# Designing a minibinder for a VOC family protein

Our target was a VOC family protein from a Betaproteobacteria bacterium.

Target sequence: MTTSSSGLKASLRHIAISVPDIEAAAKFYETTFGMKRVNFAATPFGDGLSLSDGVVNLTLLHFHTDDAAGDERGKDFNGIHHIGFIVDDLEGMSAQIERNGGRFHRELKGGGGVDFERKFRDPNGVVFDISHKGWVGAKP

Starting binder: MKVRVLEDEDYVTILVIDEETGNIIAIFVYPKDLLDKDDIKNMIFSQISDLDLDDFEIDYDDFEEQLDDVL

This is the structural model for those sequences.
């Protein structure tokens, strides 16, 4: 969450968890911790509901297929799915991640832009994202 | 894929529609007080990434035009 020694900046701002029942999970975090709903997505492959406390985007995922959930987890896995960092320099941070033993997992690009999310694995295989734009409801 | 942007008092709703069948295949809902068209576009990409939907093909120029009508 602090400035790196190379001058690159990153902040932990996103946590995605897989749950069996998005509505039940959302009610738990809303009533227990006062989190607020900030968006919702529904697709044939999975649903996502994002909460925020004004600092962190907590996204609740429910996958409908094993492929969408990922190779090592499957759609029945429940727990922390991945985490994400807002970064000030997507290319510079990508290079630093790889120098430090992370490996590129995937990139999702839109029409002509490079301002989107990239997924990596840390040296222990943990999936994480970096994003220049961040996540709805999260602090910049 | 065809995108349709709808709005109400509090939210912008984005429908992704299969042009061949007319079926709604994805729904994205965002609060209006967080509206910037680049932010919404990036949020959709993040949700596609979170849901591992690599094969989504969205006409982003048409999407941006519809967002301009709402914003």
């Amino acid at each position: 969450m602090t400035t790196s020694s190379s001058g690159l900046k990153a902040s932990l701002r996103h946590i995605a968890i897989s749950v069996p029942d998005i509505e039940a999970a959302a009610k738990f975090y809303e009533t227990t911790f006062g989190m607020k709903r900030v968006n919702f997505a529904a697709t044939p492959f999975g649903d996502g509901l994002s909460l925020s406390d004004g600092v962190v985007n907590l996204t609740l995922l429910h996958f409908h297929t094993d492929d969408a959930a990922g190779d090592e987890r499957g759609k029945d896995f429940n727990g922390i799915h991945h985490i994400g960092f807002i970064v000030d320099d997507l290319e510079g941070m990508s290079a630093q991640i790889e120098r430090n033993g992370g490996r590129f997992h995937r990139e999702l690009k839109g029409g002509g832009g490079v301002d989107f999310e990239r997924k990596f694995r840390d040296p222990n295989g943990v999936v994480f994202d970096i994003s220049h734009k961040g996540w709805v409801g999260a602090k910049p | 894929m065809k995108v349709r942007v709808l709005e109400d008092e509090d939210y912008v709703t984005i429908l992704v529609i299969d042009e061949e069948t007319g079926n709604i295949i994805a729904i994205f809902v965002y609060p209006k007080d967080l509206l910037d068209k680049d932010d919404i576009k990036n949020m959709i990409f993040s949700q596609i990434s979170d849901l591992d939907l690599d094969d989504f093909e969205i006409d982003y120029d048409d999407f941006e035009e519809q967002l301009d009508d709402v914003l």

The structures and binding effects I describe, however plausible, were all computed rather than measured.

## 1. L to Q at position 34

When we changed L to Q at binder position 34, predicted binding stayed flat. This loop leucine had only grazed the target's V136, so there was probably little to lose. The mutant could not be placed reliably, and the starting design remained our reference, the design to beat.

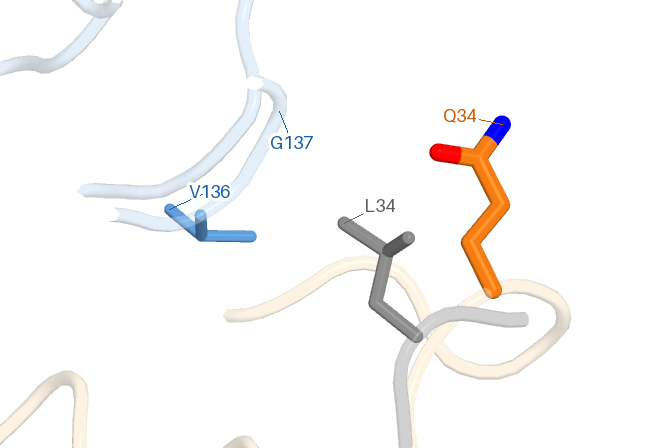
L to Q at position 34 near target V136 and G137, with the old side chain gray, the new one orange and target residues blue. Throughout, dashed lines are the polar contacts of just the one model drawn; the text counts only contacts that most of the models share.

## 2. I to H at position 25

With I to H at position 25, computed affinity probably stayed level with the reference. Both side chains lay against the target's P44 from the binder's third strand, which suggested that this contact did not require an aliphatic residue. We kept isoleucine.

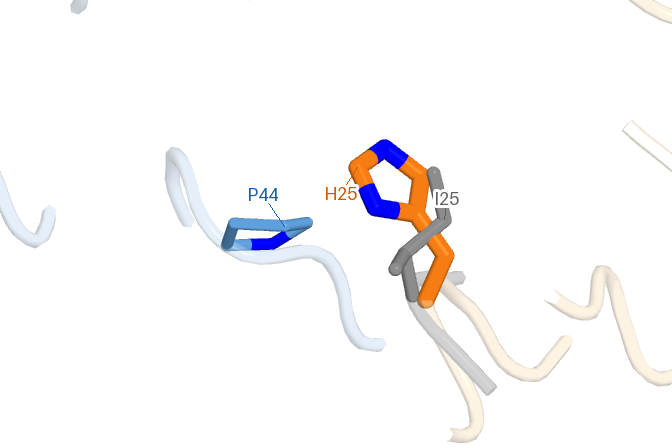
I to H at position 25, beside target P44.

## 3. N to R at position 42

Versus the reference, N to R at position 42 probably gave an equally good binder in the prediction. In the binder's first helix, asparagine had touched target F116 and K133. Arginine kept K133 and hydrogen-bonded to the G134 backbone, but left F116. Binder I25 and F45 also lost touch with target P44 and F116, respectively. Gains and losses may have cancelled, and asparagine stayed.

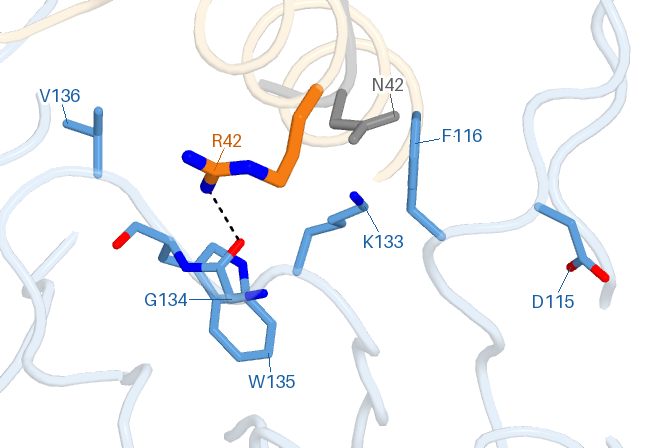
N to R at position 42, with target F116, K133 and G134.

## 4. V to Q at position 29

As I read the prediction, V to Q at position 29 was a non-event for binding. Valine had rested against target F40 and shared a backbone hydrogen bond with it. Glutamine could in principle keep that bond, but the modelled pose was too uncertain to tell. The reference stood.

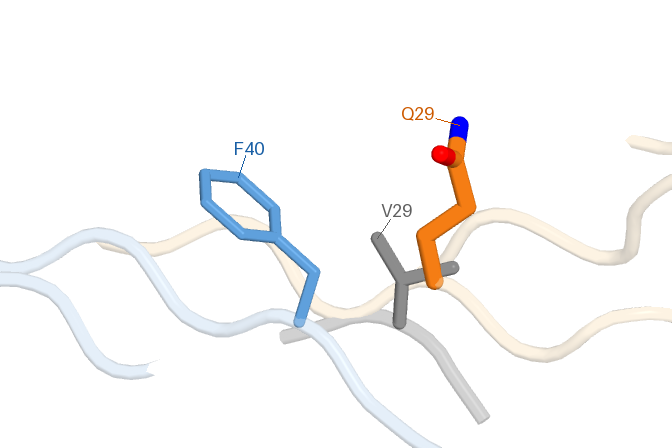
V to Q at position 29, beside target F40.

## 5. S to H at position 46

For S to H at position 46, the computed call was improved binding. This helix serine had hydrogen-bonded to target E117 and W135. Histidine kept those bonds, added another to the G134 backbone, and nestled among F116, E117, G134 and W135. A polar ring can both bond and fill space, which apparently outweighed losing binder I25's contact with target P44 and binder D50's bond to target H14. This mutant became the reference.

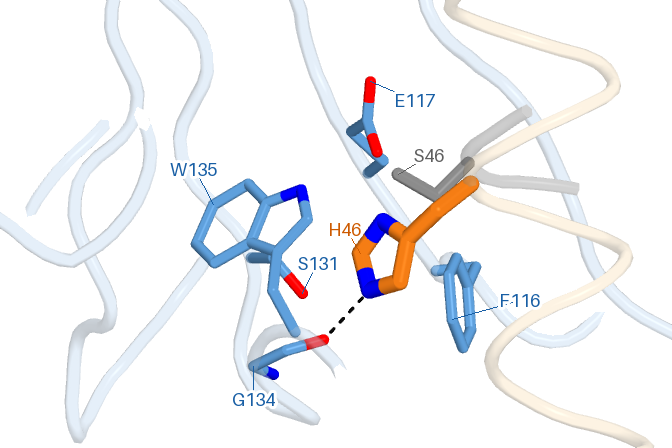
S to H at position 46, among target F116, E117, G134 and W135.

## 6. V to I at position 29

Swapping V to I at position 29 left an equally good predicted binder. The backbone bond to target F40 survived, although the packing against it did not, and binder M43 picked up target N39. Together with the glutamine result, this suggested a tolerant position. We kept valine.

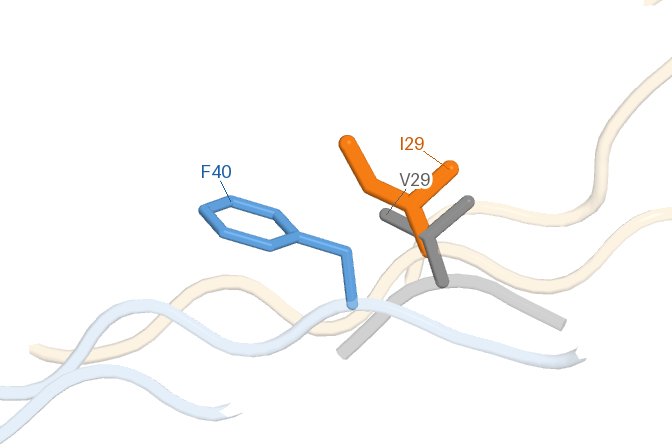
V to I at position 29, next to target F40.

## 7. L to I at position 51

When we changed L to I at position 51, predicted binding went down. Leucine had reached from the helix to target G46 and D47. Isoleucine branches closer to the backbone and may have fitted there less comfortably, though no dependable pose emerged to show it. Leucine stayed.

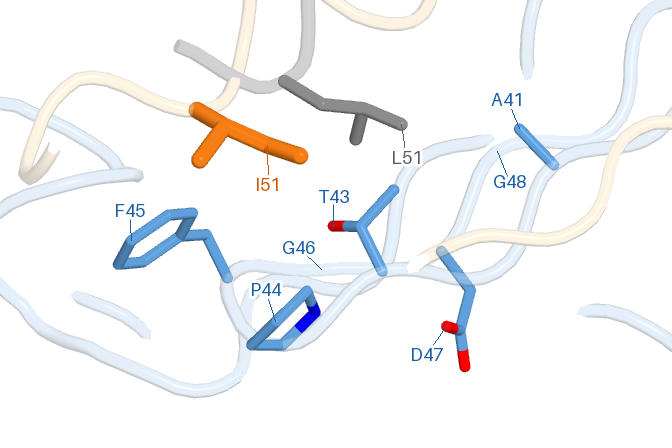
L to I at position 51, overlaid on the earlier design's pose near target G46 and D47.

## 8. L to F at position 35

With L to F at position 35, computed affinity probably rose far above the reference. The loop leucine had touched only target V136, whereas phenylalanine also covered V38 and N39. The broad ring seemed to span a surface that leucine could not, and we carried it forward.

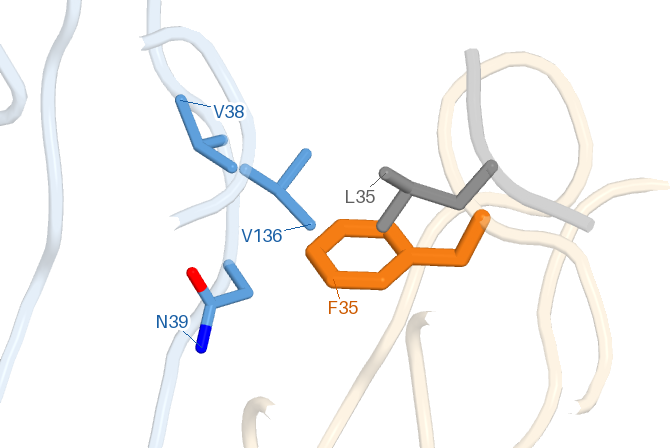
L to F at position 35, with target V38, N39 and V136.

## 9. Substitutions at 28, 39, 51 and 56

This mutant combined F to L at position 28, D to Q at position 39, L to I at position 51 and F to M at position 56. Versus the reference, it was probably a much weaker binder in the prediction. The original residues had met target A41, V136, G46 with D47, and P44, respectively, and the mutant had no trustworthy pose. Isoleucine at 51 had already been unfavorable alone, but the other effects could not be separated. We kept none.

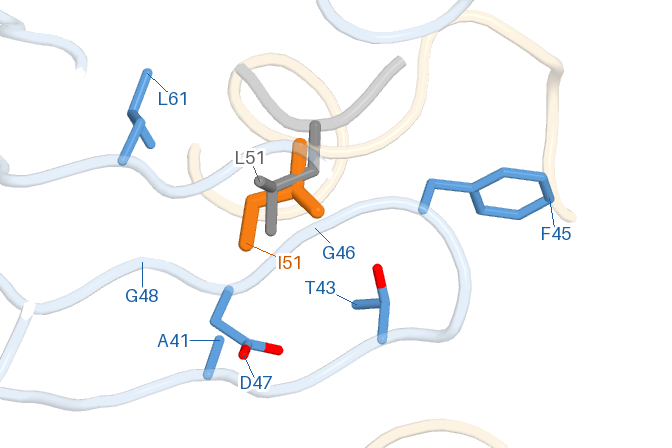
L to I at position 51, near target G46, D47 and L61.

## 10. D to S at position 52

As I read the prediction, D to S at position 52 was a gain for binding. The loop aspartate had touched target A68 and formed a salt bridge with R106. Serine gave up the bridge, stayed against A68 and hydrogen-bonded to its backbone. Since binder D54 also paired with R106, this charge may have been dispensable. Serine joined the reference.

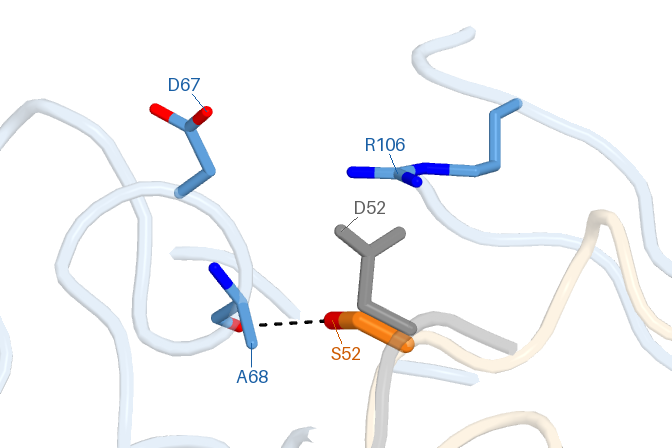
D to S at position 52, with target D67, A68 and R106.

## 11. Substitutions at 30, 31, 43 and 48

For Y to F at position 30, P to V at position 31, M to N at position 43 and I to L at position 48 together, the computed call was greatly weakened binding. Binder F30 still met target N39, and V31 added a backbone bond to target V38. In the helix, however, N43 kept target V136 but lost W135, and L48 only brushed target L108. Thinner helix packing may have mattered, despite new contacts from binder V29, Q47 and L51, but no substitution was isolated. The reference stood.

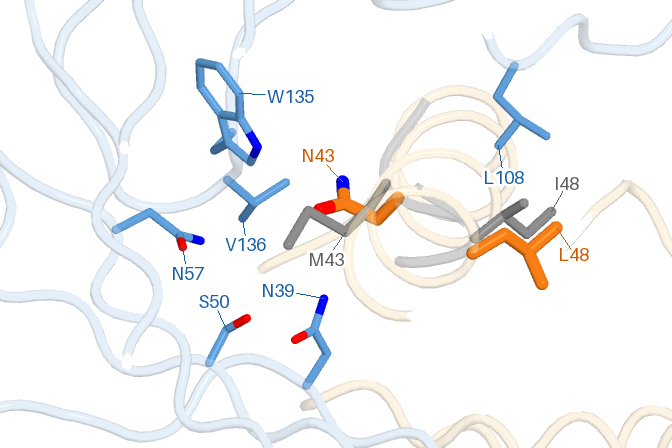
M to N at position 43 and I to L at position 48, with target L108, W135 and V136.

## 12. Substitutions at 29, 35, 43 and 54

Swapping V to I at position 29, F to H at position 35, M to E at position 43 and D to E at position 54 left a stronger predicted binder. Binder I29 added packing against target F40. H35 lost target N39 but stayed against V38 and V136, hydrogen-bonding to the V38 backbone. E43 gave up target W135 for hydrogen bonds to N39 and the V136 backbone. The longer E54 kept the salt bridge to target R106 and reached L108, while binder Q47 gained target N39.

Isoleucine at 29 had been neutral alone, so I suspected the new polar bonds and longer reach, without being able to credit any one substitution. All were carried forward.

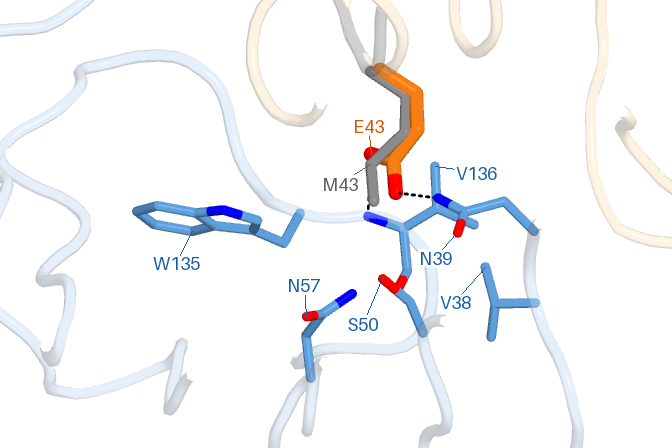
M to E at position 43, near target N39, W135 and V136.

## 13. Substitutions at 27, 42, 51 and 54

When we changed I to L at position 27, N to G at position 42, L to M at position 51 and E to S at position 54, predicted binding fell sharply. Binder L27 kept its backbone bond to target A42 and gained F40, while M51 traded target L61 for A41 and T43. G42 hardly reached target F116 and K133, and S54 lost both the R106 salt bridge and L108. Binder F45 also left L108. Shortening those side chains, with a helix-weakening glycine, plausibly contributed. We kept none.

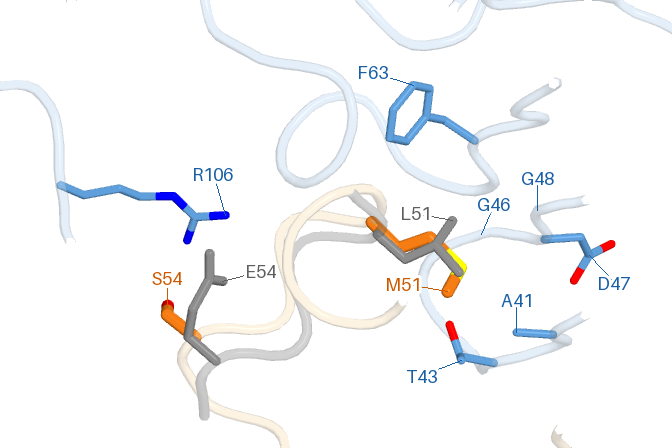
L to M at position 51 and E to S at position 54, with target A41, T43 and R106.

## 14. Substitutions at 28, 30, 43 and 52

With F to A at position 28, Y to R at position 30, E to L at position 43 and S to R at position 52, computed affinity probably sank far below the reference. Without their rings, binder positions 28 and 30 scarcely met target A41 and N39. L43 touched target N39 and V136 but lost the hydrogen bonds. R52 left target A68 for F45, D67 and R106. The pose shifted, and binder H35 lost its contacts. New salt bridges, from binder R52 to target D67 and binder D39 to target K133, apparently could not compensate. The cause could not be narrowed down, and the reference stood.

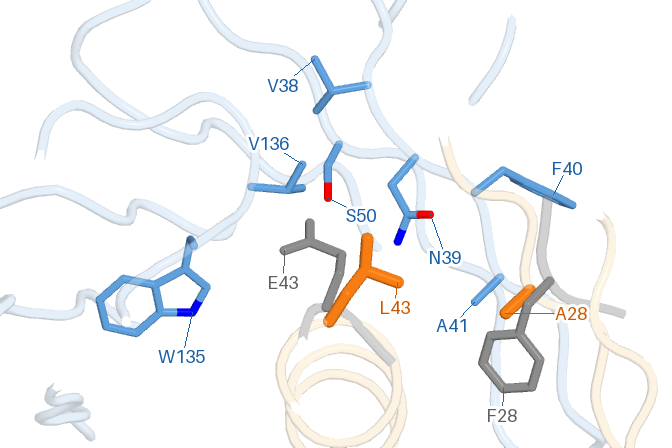
E to L at position 43 and F to A at position 28, with target N39, A41 and V136.

## 15. D to L at position 50

Versus the reference, D to L at position 50 probably gave a far weaker binder in the prediction. This helix aspartate had hydrogen-bonded to target H14 and H82, despite the nearby negative charge of D129. Leucine kept the L61 contact but could not make those bonds, and binder H46 lost its hold on target F116, K133 and W135. Satisfying the histidines seemed to matter more than relieving repulsion, so aspartate stayed.

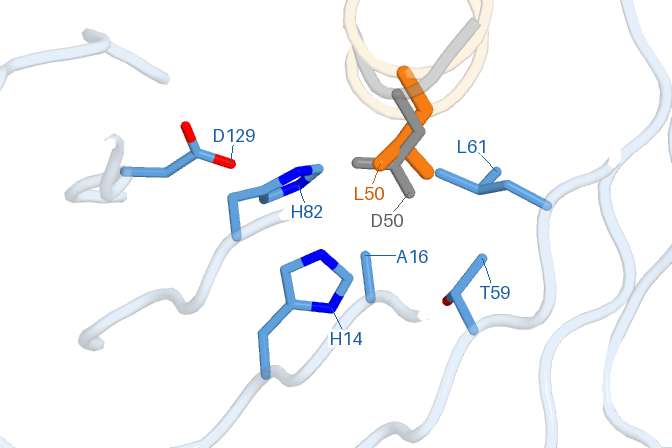
D to L at position 50, among target H14, L61, H82 and D129.

## 16. L to V at position 53

As I read the prediction, L to V at position 53 was a loss for binding. The loop leucine had lain against target T43 and F45, whereas valine, probably too short, made no lasting contact. Binder H46 also lost target F116 and K133, and binder S49 lost its bond to target K119. We kept leucine.

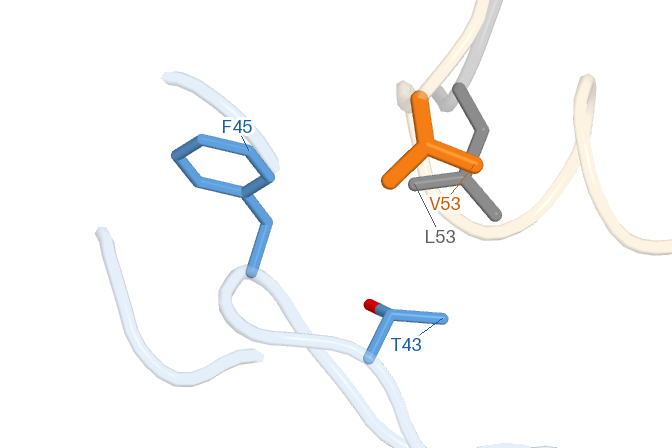
L to V at position 53, beside target T43 and F45.

## What the target wanted

The best design was mutant 12, predicted with a confident interface to bind far better than the start. It carried the new residues I29, H35, E43, H46, S52 and E54.

Final binder: MKVRVLEDEDYVTILVIDEETGNIIAIFIYPKDLHDKDDIKNEIFHQISDLSLEDFEIDYDDFEEQLDDVL

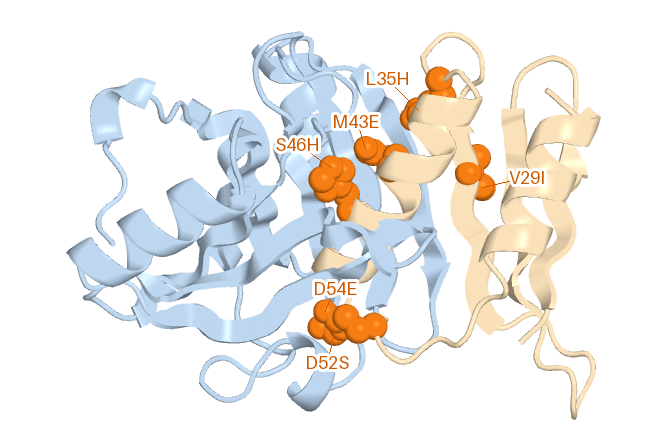
The final complex, with the target pale blue, the binder pale orange and side chains that differ from the start as orange spheres.

The predictions favored a binder strand paired through the backbones of positions 27 and 29 with target A42 and F40, alongside a helix with well-placed polar groups. The clearest preferences were histidine at 46, between target E117 and W135, and aspartate at 50, facing target H14 and H82. They also favored a ring at 35 over target V38 and V136, serine at 52 against target A68, and leucines at 51 and 53, near target G46 and F45. Glutamates at 43 and 54, reaching target N39 and R106, were supported only in combination. Binder positions 25, 29 and 34 tolerated the changes tried.

The predictions argued against leucine at 50, isoleucine at 51 and valine at 53. Less directly, they warned against shrinking the contacting side chains at 28, 42 and 54.